# Fitting a nanobody to a monooxygenase surface

The site on this antibiotic biosynthesis monooxygenase from Microbacteriaceae posed a mixed chemical problem. Its helices, strands and loops presented hydrophobic side chains alongside charged and polar groups, and a binder had to cover the former without burying the latter unpaired. All structures and outcomes here are computed predictions, and no binder was made or assayed.

Target sequence: MYTSTFIFEAKTYDEDFHQLNDTIAERARKIPGFLGEEEWHNPVAGLHSEVYYWESLEALQQLIGMPDHKDAKSQYERWIGAHRVVIAEVLSTYGQPGLGIEHVPIQS

Starting nanobody (VHH): QVQLQESGGGLVQAGGSLRLSCAASGTIDIFTLMGWYRQAPGKEREFVATITYGGITDYADSVKGRFTISRDNAKNTVYLQMNSLKPEDTAVYYCAVIFGLFGMDKYWGQGTQVTVSS

Modelled complex:
Amino acid sequence: MYTSTFIFEAKTYDEDFHQLNDTIAERARKIPGFLGEEEWHNPVAGLHSEVYYWESLEALQQLIGMPDHKDAKSQYERWIGAHRVVIAEVLSTYGQPGLGIEHVPIQS
Amino acid sequence: QVQLQESGGGLVQAGGSLRLSCAASGTIDIFTLMGWYRQAPGKEREFVATITYGGITDYADSVKGRFTISRDNAKNTVYLQMNSLKPEDTAVYYCAVIFGLFGMDKYWGQGTQVTVSS
Repeated sequence: MYTSTFIFEAKTYDEDFHQLNDTIAERARKIPGFLGEEEWHNPVAGLHSEVYYWESLEALQQLIGMPDHKDAKSQYERWIGAHRVVIAEVLSTYGQPGLGIEHVPIQS
Repeated sequence: QVQLQESGGGLVQAGGSLRLSCAASGTIDIFTLMGWYRQAPGKEREFVATITYGGITDYADSVKGRFTISRDNAKNTVYLQMNSLKPEDTAVYYCAVIFGLFGMDKYWGQGTQVTVSS
């Protein structure tokens, strides 16, 4: 199981940004091997974190290959300032149920 | 840093073929998208083709069926086979390496001229 984490600073939140973000999430959910997503926000720092969970690296590569890269100049620069992408392999998970992140299984 | 070196451009007659190559140096991993863009004089740089590490391809509609992108992951090299060339394909062709999601981190080569004469 793998994660892709997109951490970013928002320049402006408007209705077009929320709709674009929802469209991207809908596309990700349709990729075979997408396991789930979680979104976090630090309002004091003004940072967002979107975490996607993937069964395989091949599934994650389909997200990377999506047509949103077609423009030579990224359309996301209008809304997104600084950003980071972290890709990781999940070695273990522990804890209690009931956090609403059931795509992250609890190991016994 | 990623450094990109294009080659294979030149002058060709309409209906002819060219093969472009681009070798990437520096850190290239399985999450790196490679591709080709082109820019004609007085126009914006436009998408031509991309390929993922796993071989998933995408093409501009104007080149589908005529151009083929491929990559050699062992050599960090991307290729563009251009067949049935038209005068409208005349442009500077740029190799691109794209990191991360949403195409926000693009690195460009210096470009190679392709000129298609009628």

Numbering runs sequentially along each chain and follows no antibody scheme. Each trial applied several swaps to the baseline, the best binder so far, in its binding loops CDR1, CDR2 or CDR3.

## CDR1 and the middle of CDR3

Trial 1 combined F31L, L101I, F102R and M104L, and scored above the starting design. Binder R102 kept the phenylalanine's contacts with target F6, I24, Y76 and S74 while adding a salt bridge to target E50. Arginine can do both because its charge sits at the end of a hydrocarbon stem.

Binder I101 reached target I24 and I64 as well as L63, binder L31 gave up target L57, and binder L104 traded target S74 for E77. Binder D58 also gained a salt bridge to target K70. No single swap could be credited, and all four entered the baseline.

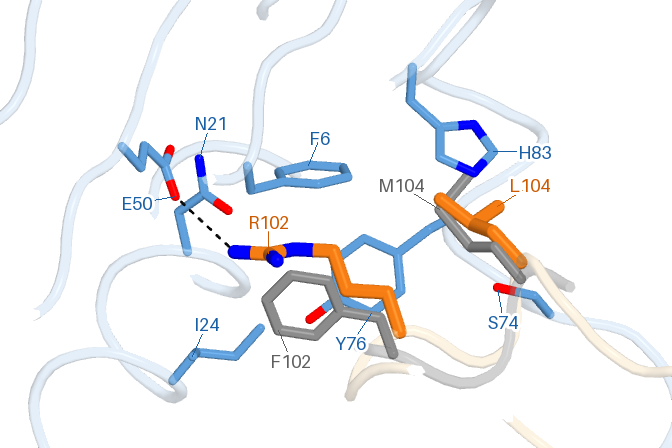
M104L and F102R near target F6, I24, E50, Y76 and H83, with old side chains gray, new ones orange and target residues blue. Here and below, any dashes link polar atoms that lie close in one sampled model; the text follows the consensus of the predictions, so the two can differ.

In trial 2, I101H with R102V was inferior by the score. The more polar histidine retained target L63 but lost I24 and I64. The short valine kept target Y76 and S74, but not F6, I24 or the E50 salt bridge. This thinner interface probably explained the decline, and the baseline stood.

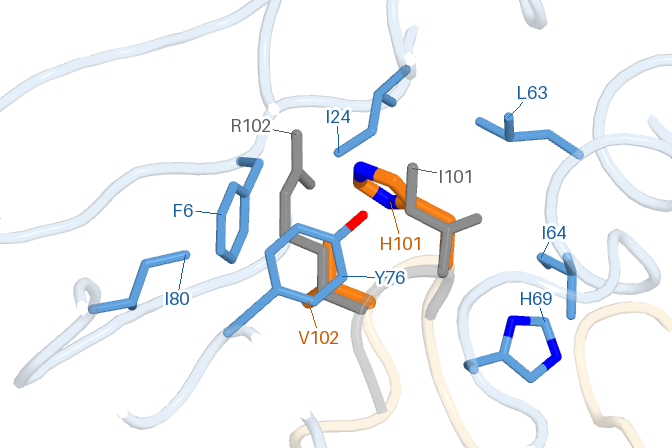
R102V and I101H beside target F6, I24, L63, I64 and Y76.

## CDR2 and CDR3 along the target's loop

Trial 3 paired T50A and D58F in CDR2 and scored far below the baseline. Binder T50 had made no consistent contact, whereas binder D58 had paired with target K70, a salt bridge phenylalanine cannot form. The variant could not be placed reliably on the target, so its contacts were unknown, and it was dropped.

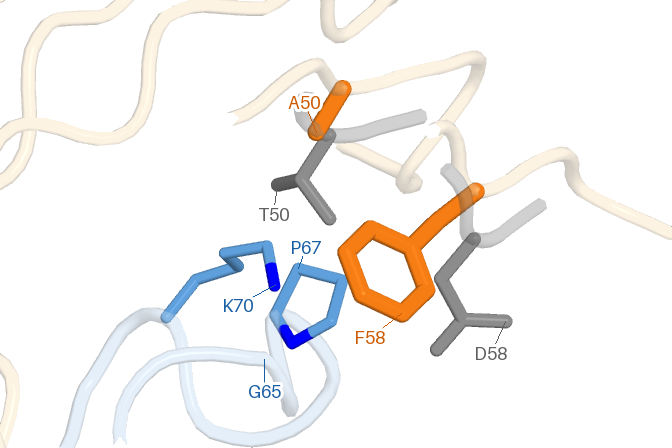
D58F and T50A with target G65, P67 and K70.

Y53W, G54D, R102Y and K106R made up trial 4, which scored about level with the baseline and was not adopted. Both CDR2 positions still only grazed target Q61. Binder Y102 lost the salt bridge but packed against target I80 in addition to F6, I24 and Y76. Binder R106 extended its reach from target D71 to A72, K73 and S74. These gains may have offset the missing charge pair.

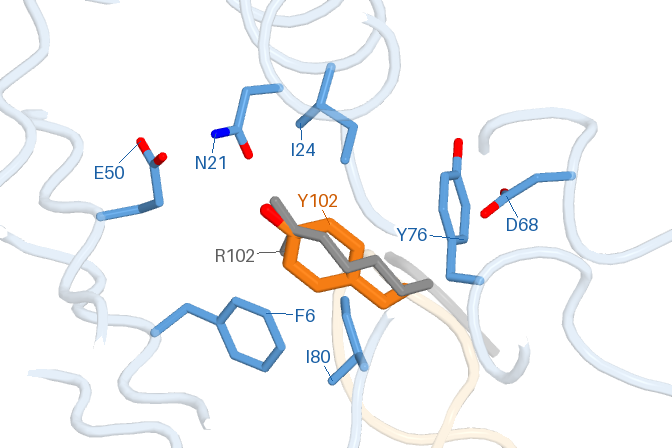
R102Y among target F6, I24, E50, Y76 and I80.

With G103R and K106R, trial 5 was superior by the score and became the baseline. Binder G103 had merely brushed target S74, but arginine there hydrogen-bonded to the backbone of target I64 and M66. Backbone carbonyls are good partners for arginine's hydrogen-bond donors, a plausible source of the gain. The accompanying swap at 106 exchanged a hydrogen bond to target D71 for packing against K73.

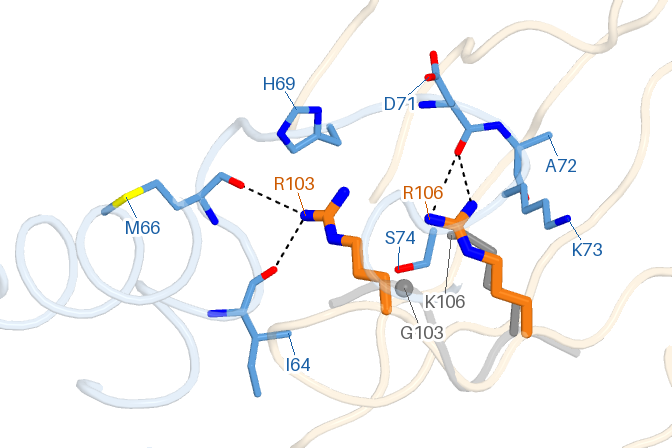
K106R and G103R near target I64, M66, D71, K73 and S74.

Trial 6 introduced G54N, I56S, F99H and R103G, and scored below this baseline. Glycine at 103 removed the bonds to target I64 and M66, and serine at 56 lost the packing against target Q62. Binder position 54 went from hydrogen-bonding to packing with target Q61, while 99 had no lasting contact either way. Any of these losses could have contributed, and no swap was kept.

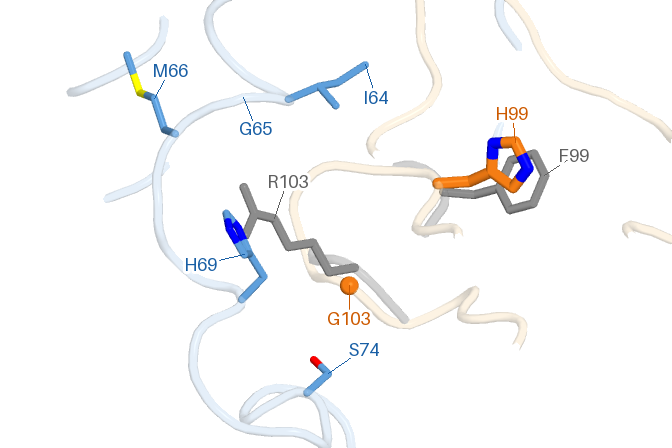
R103G and F99H with target I64, M66, H69 and S74.

## Around the target helix from L57 to G65

Trial 7 restored two starting residues through L31F and I101L, and was far inferior by the score. Yet binder F31 added target L57 to its contacts with L60, I64 and I87, and binder L101 added target I64 to Y52, L60 and L63. The contacts did not explain the drop, a reminder that touching more residues need not mean fitting better. The baseline kept L31 and I101.

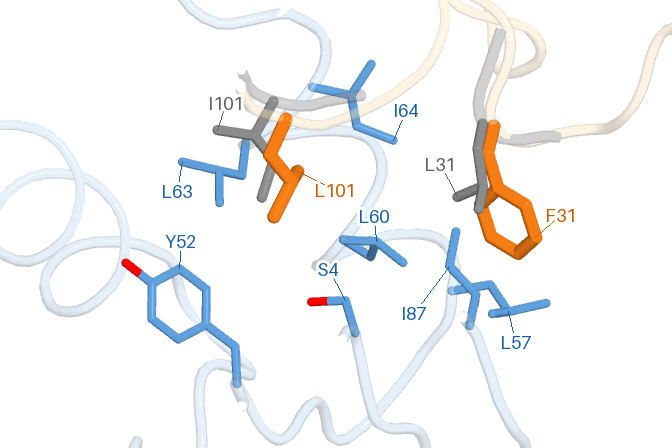
I101L and L31F among target Y52, L57, L60, L63, I64 and I87.

D29N in CDR1 and Y53W in CDR2, combined in trial 8, scored above the baseline and were carried forward. Binder position 29 had no stable target contact before or after, and either ring at 53 only skimmed target Q61. The swaps removed a negative charge and enlarged an aromatic side chain, but the contacts offered no reason for the improvement.

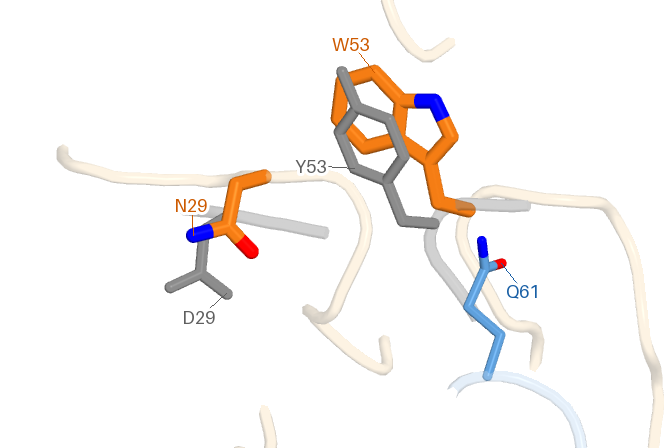
Y53W and D29N with target Q61.

Trial 9 tried D58N with D105E and scored far below the new baseline. Binder N58 still lay against target P67 and gained a hydrogen bond to the backbone of target G65. At binder position 105, the longer glutamate lost aspartate's hydrogen bond to target H83. Charge at 58 or reach at 105 may have mattered, and both aspartates stayed.

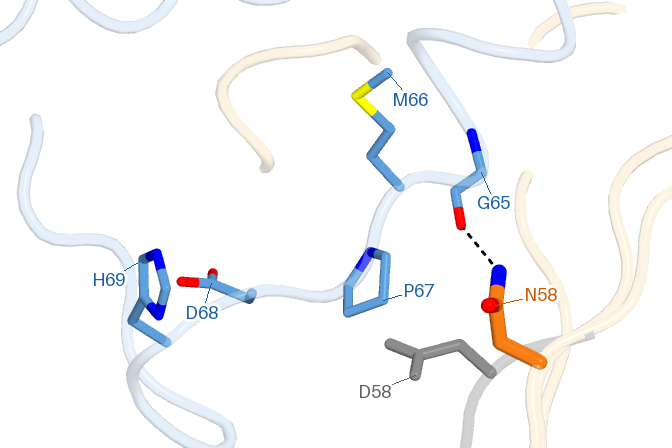
D58N beside target G65, M66, P67, D68 and H69.

The trial 10 variant, carrying T52F, G54Y, D58S and I101L, was far inferior by the score and was discarded. In the baseline, binder T52 and G54 sat by target Q61, binder D58 against target P67, and binder I101 against target Y52, L60 and L63. No dependable binding geometry emerged for the variant, so crowding by the two new rings was only a possibility.

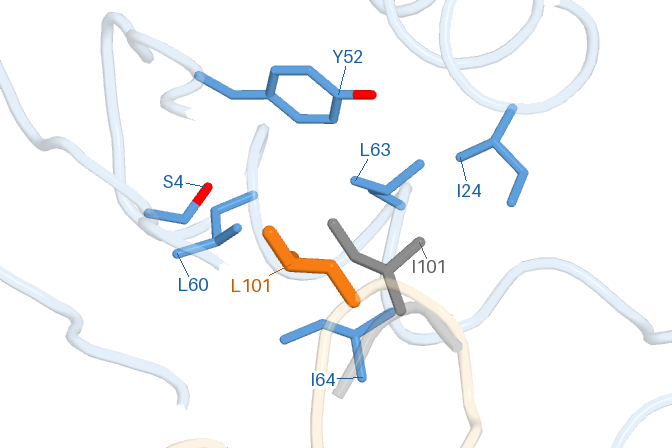
I101L near target I24, Y52, L60, L63 and I64.

## Polar and hydrophobic contacts across the binding loops

In trial 11, D58L and R102K scored far below the baseline, which remained in place. Leucine preserved the contact with target P67. Lysine kept the salt bridge to target E50 and gained contacts with N21, S74 and I80, but lost I24. The salt bridge was thus not enough, and the cost may have lain in lysine's different shape or the charge removed at 58.

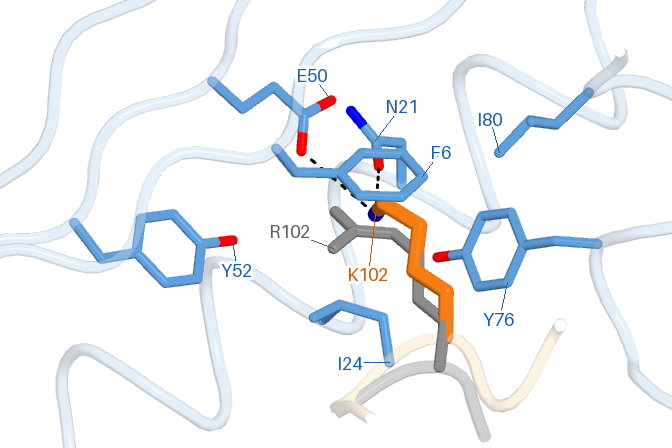
R102K among target F6, N21, I24, E50, Y76 and I80.

Trial 12 brought together L31Q, L33F, T52R and D105E, and proved far inferior by the score. Binder L31 had rested on target L57, L60, I64 and I87, a hydrophobic patch unlikely to suit glutamine. Binder L33 and T52 had made only glancing contacts, and binder D105 had bonded to target H83. The variant's placement was too uncertain to reveal a cause, and it was set aside.

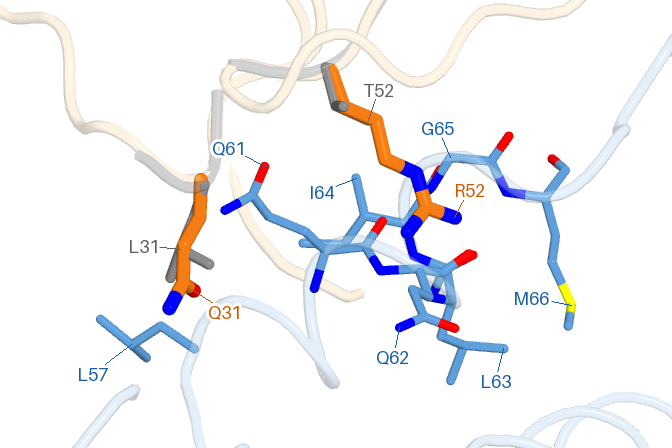
L31Q and T52R, overlaid on the earlier design's pose, near target L57, Q61, I64 and G65.

I30S and R102Q, in trial 13, scored far below the baseline and were not retained. Binder position 30 traded packing against target L57 for a backbone hydrogen bond to Q61. The neutral, shorter glutamine at 102 held on to target F6 and Y76 but lost I24 and the E50 salt bridge. Reduced hydrophobic cover and the lost charge pair probably shared the blame.

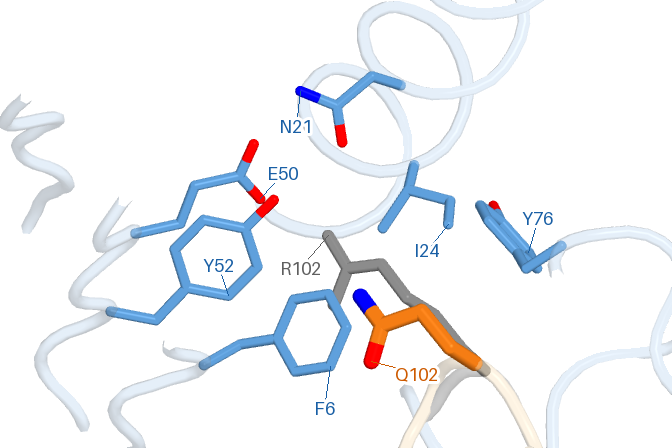
R102Q beside target F6, I24, E50 and Y76.

## CDR3 and the target's aromatic residues

Trial 14 made the swaps L104R and R106P, and the result was far inferior by the score. Binder L104 had packed against target F6, Y76 and H83. Arginine instead bonded to target L63, I64, D68 and S74, and the binder shifted. Proline, which has no hydrogen-bond donor, lost the bonds to the backbone of target D71 and A72. The new polar contacts apparently failed to compensate, and the baseline held.

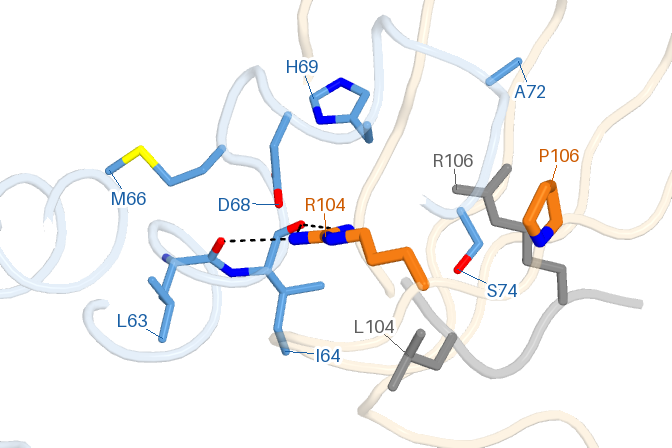
L104R and R106P with target L63, I64, D68, A72 and S74.

Two returns to starting residues, W53Y and R102F, scored far below the baseline in trial 15. Binder position 53 stayed at the edge of target Q61. Phenylalanine covered target F6, I24, Y76 and I80 but could not pair with E50. That loss was a plausible cause, although tyrosine had been tolerated in trial 4 and position 53 may also have counted. Neither swap was kept.

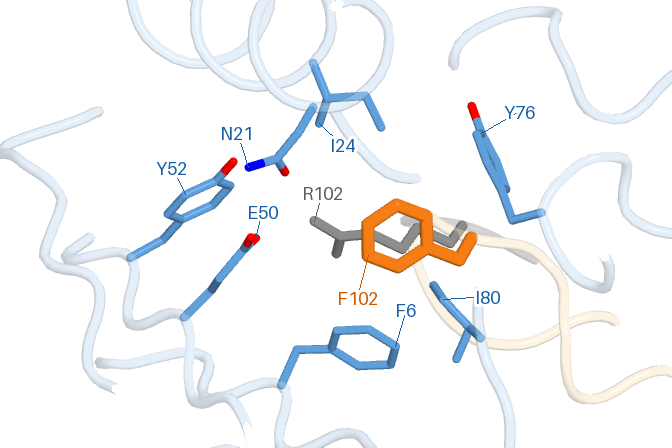
R102F among target F6, I24, E50, Y76 and I80.

For trial 16, Y59L with L104G was far inferior by the score and was rejected. Binder Y59 had no persistent target contact, while glycine at 104 removed the side chain that met target F6, Y76 and H83. Lost packing and a looser loop were possible causes, but the modelled complex was too uncertain to confirm either.

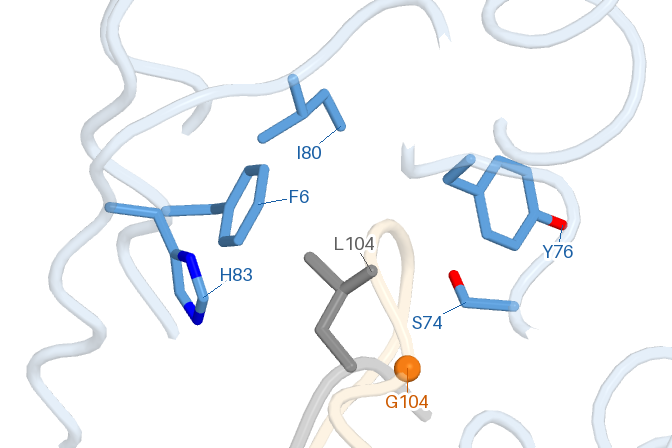
L104G near target F6, Y76, I80 and H83.

## The whole interface

The best design was the trial 8 variant, which scored far above the start and had a confidently predicted interface. It carried D29N, F31L, Y53W, L101I, F102R, G103R, M104L and K106R.

Final sequence: QVQLQESGGGLVQAGGSLRLSCAASGTINILTLMGWYRQAPGKEREFVATITWGGITDYADSVKGRFTISRDNAKNTVYLQMNSLKPEDTAVYYCAVIFGIRRLDRYWGQGTQVTVSS

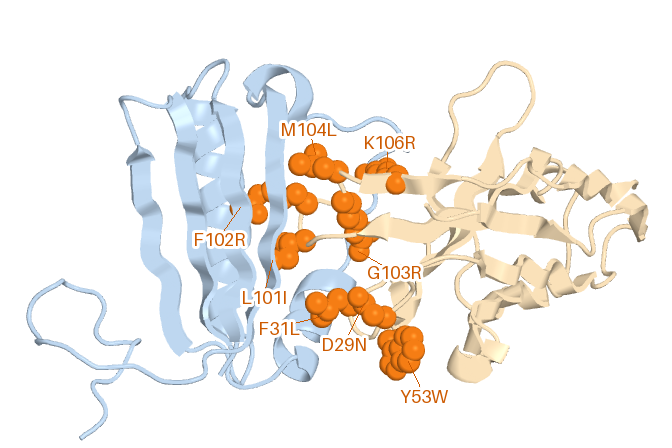
The final complex, with the target pale blue, the binder pale orange and side chains that differ from the start as orange spheres.

Because swaps always came in groups, preferences at single positions remained inferences. The predictions favored aliphatic side chains on the hydrophobic patches: binder I30 and L31 around target L57, binder I101 against target Y52, L60 and L63, and binder L104 against target F6, Y76 and H83. At binder position 102 they favored arginine, which combined packing with a salt bridge to target E50, though tyrosine held level in one combination.

For polar contacts, the predictions favored arginines at binder positions 103 and 106 to bond with the target's backbone, aspartate at 105 for target H83, and aspartate at 58 beside target P67. Every variant that replaced binder D58 scored far below its baseline. The predictions also disfavored combinations that put polar residues at binder positions 30, 31 or 101, bulky ones at 52, glycine or arginine at 104, or proline at 106. Even conservative swaps such as I101L, R102K and D105E were best avoided in the combinations tried.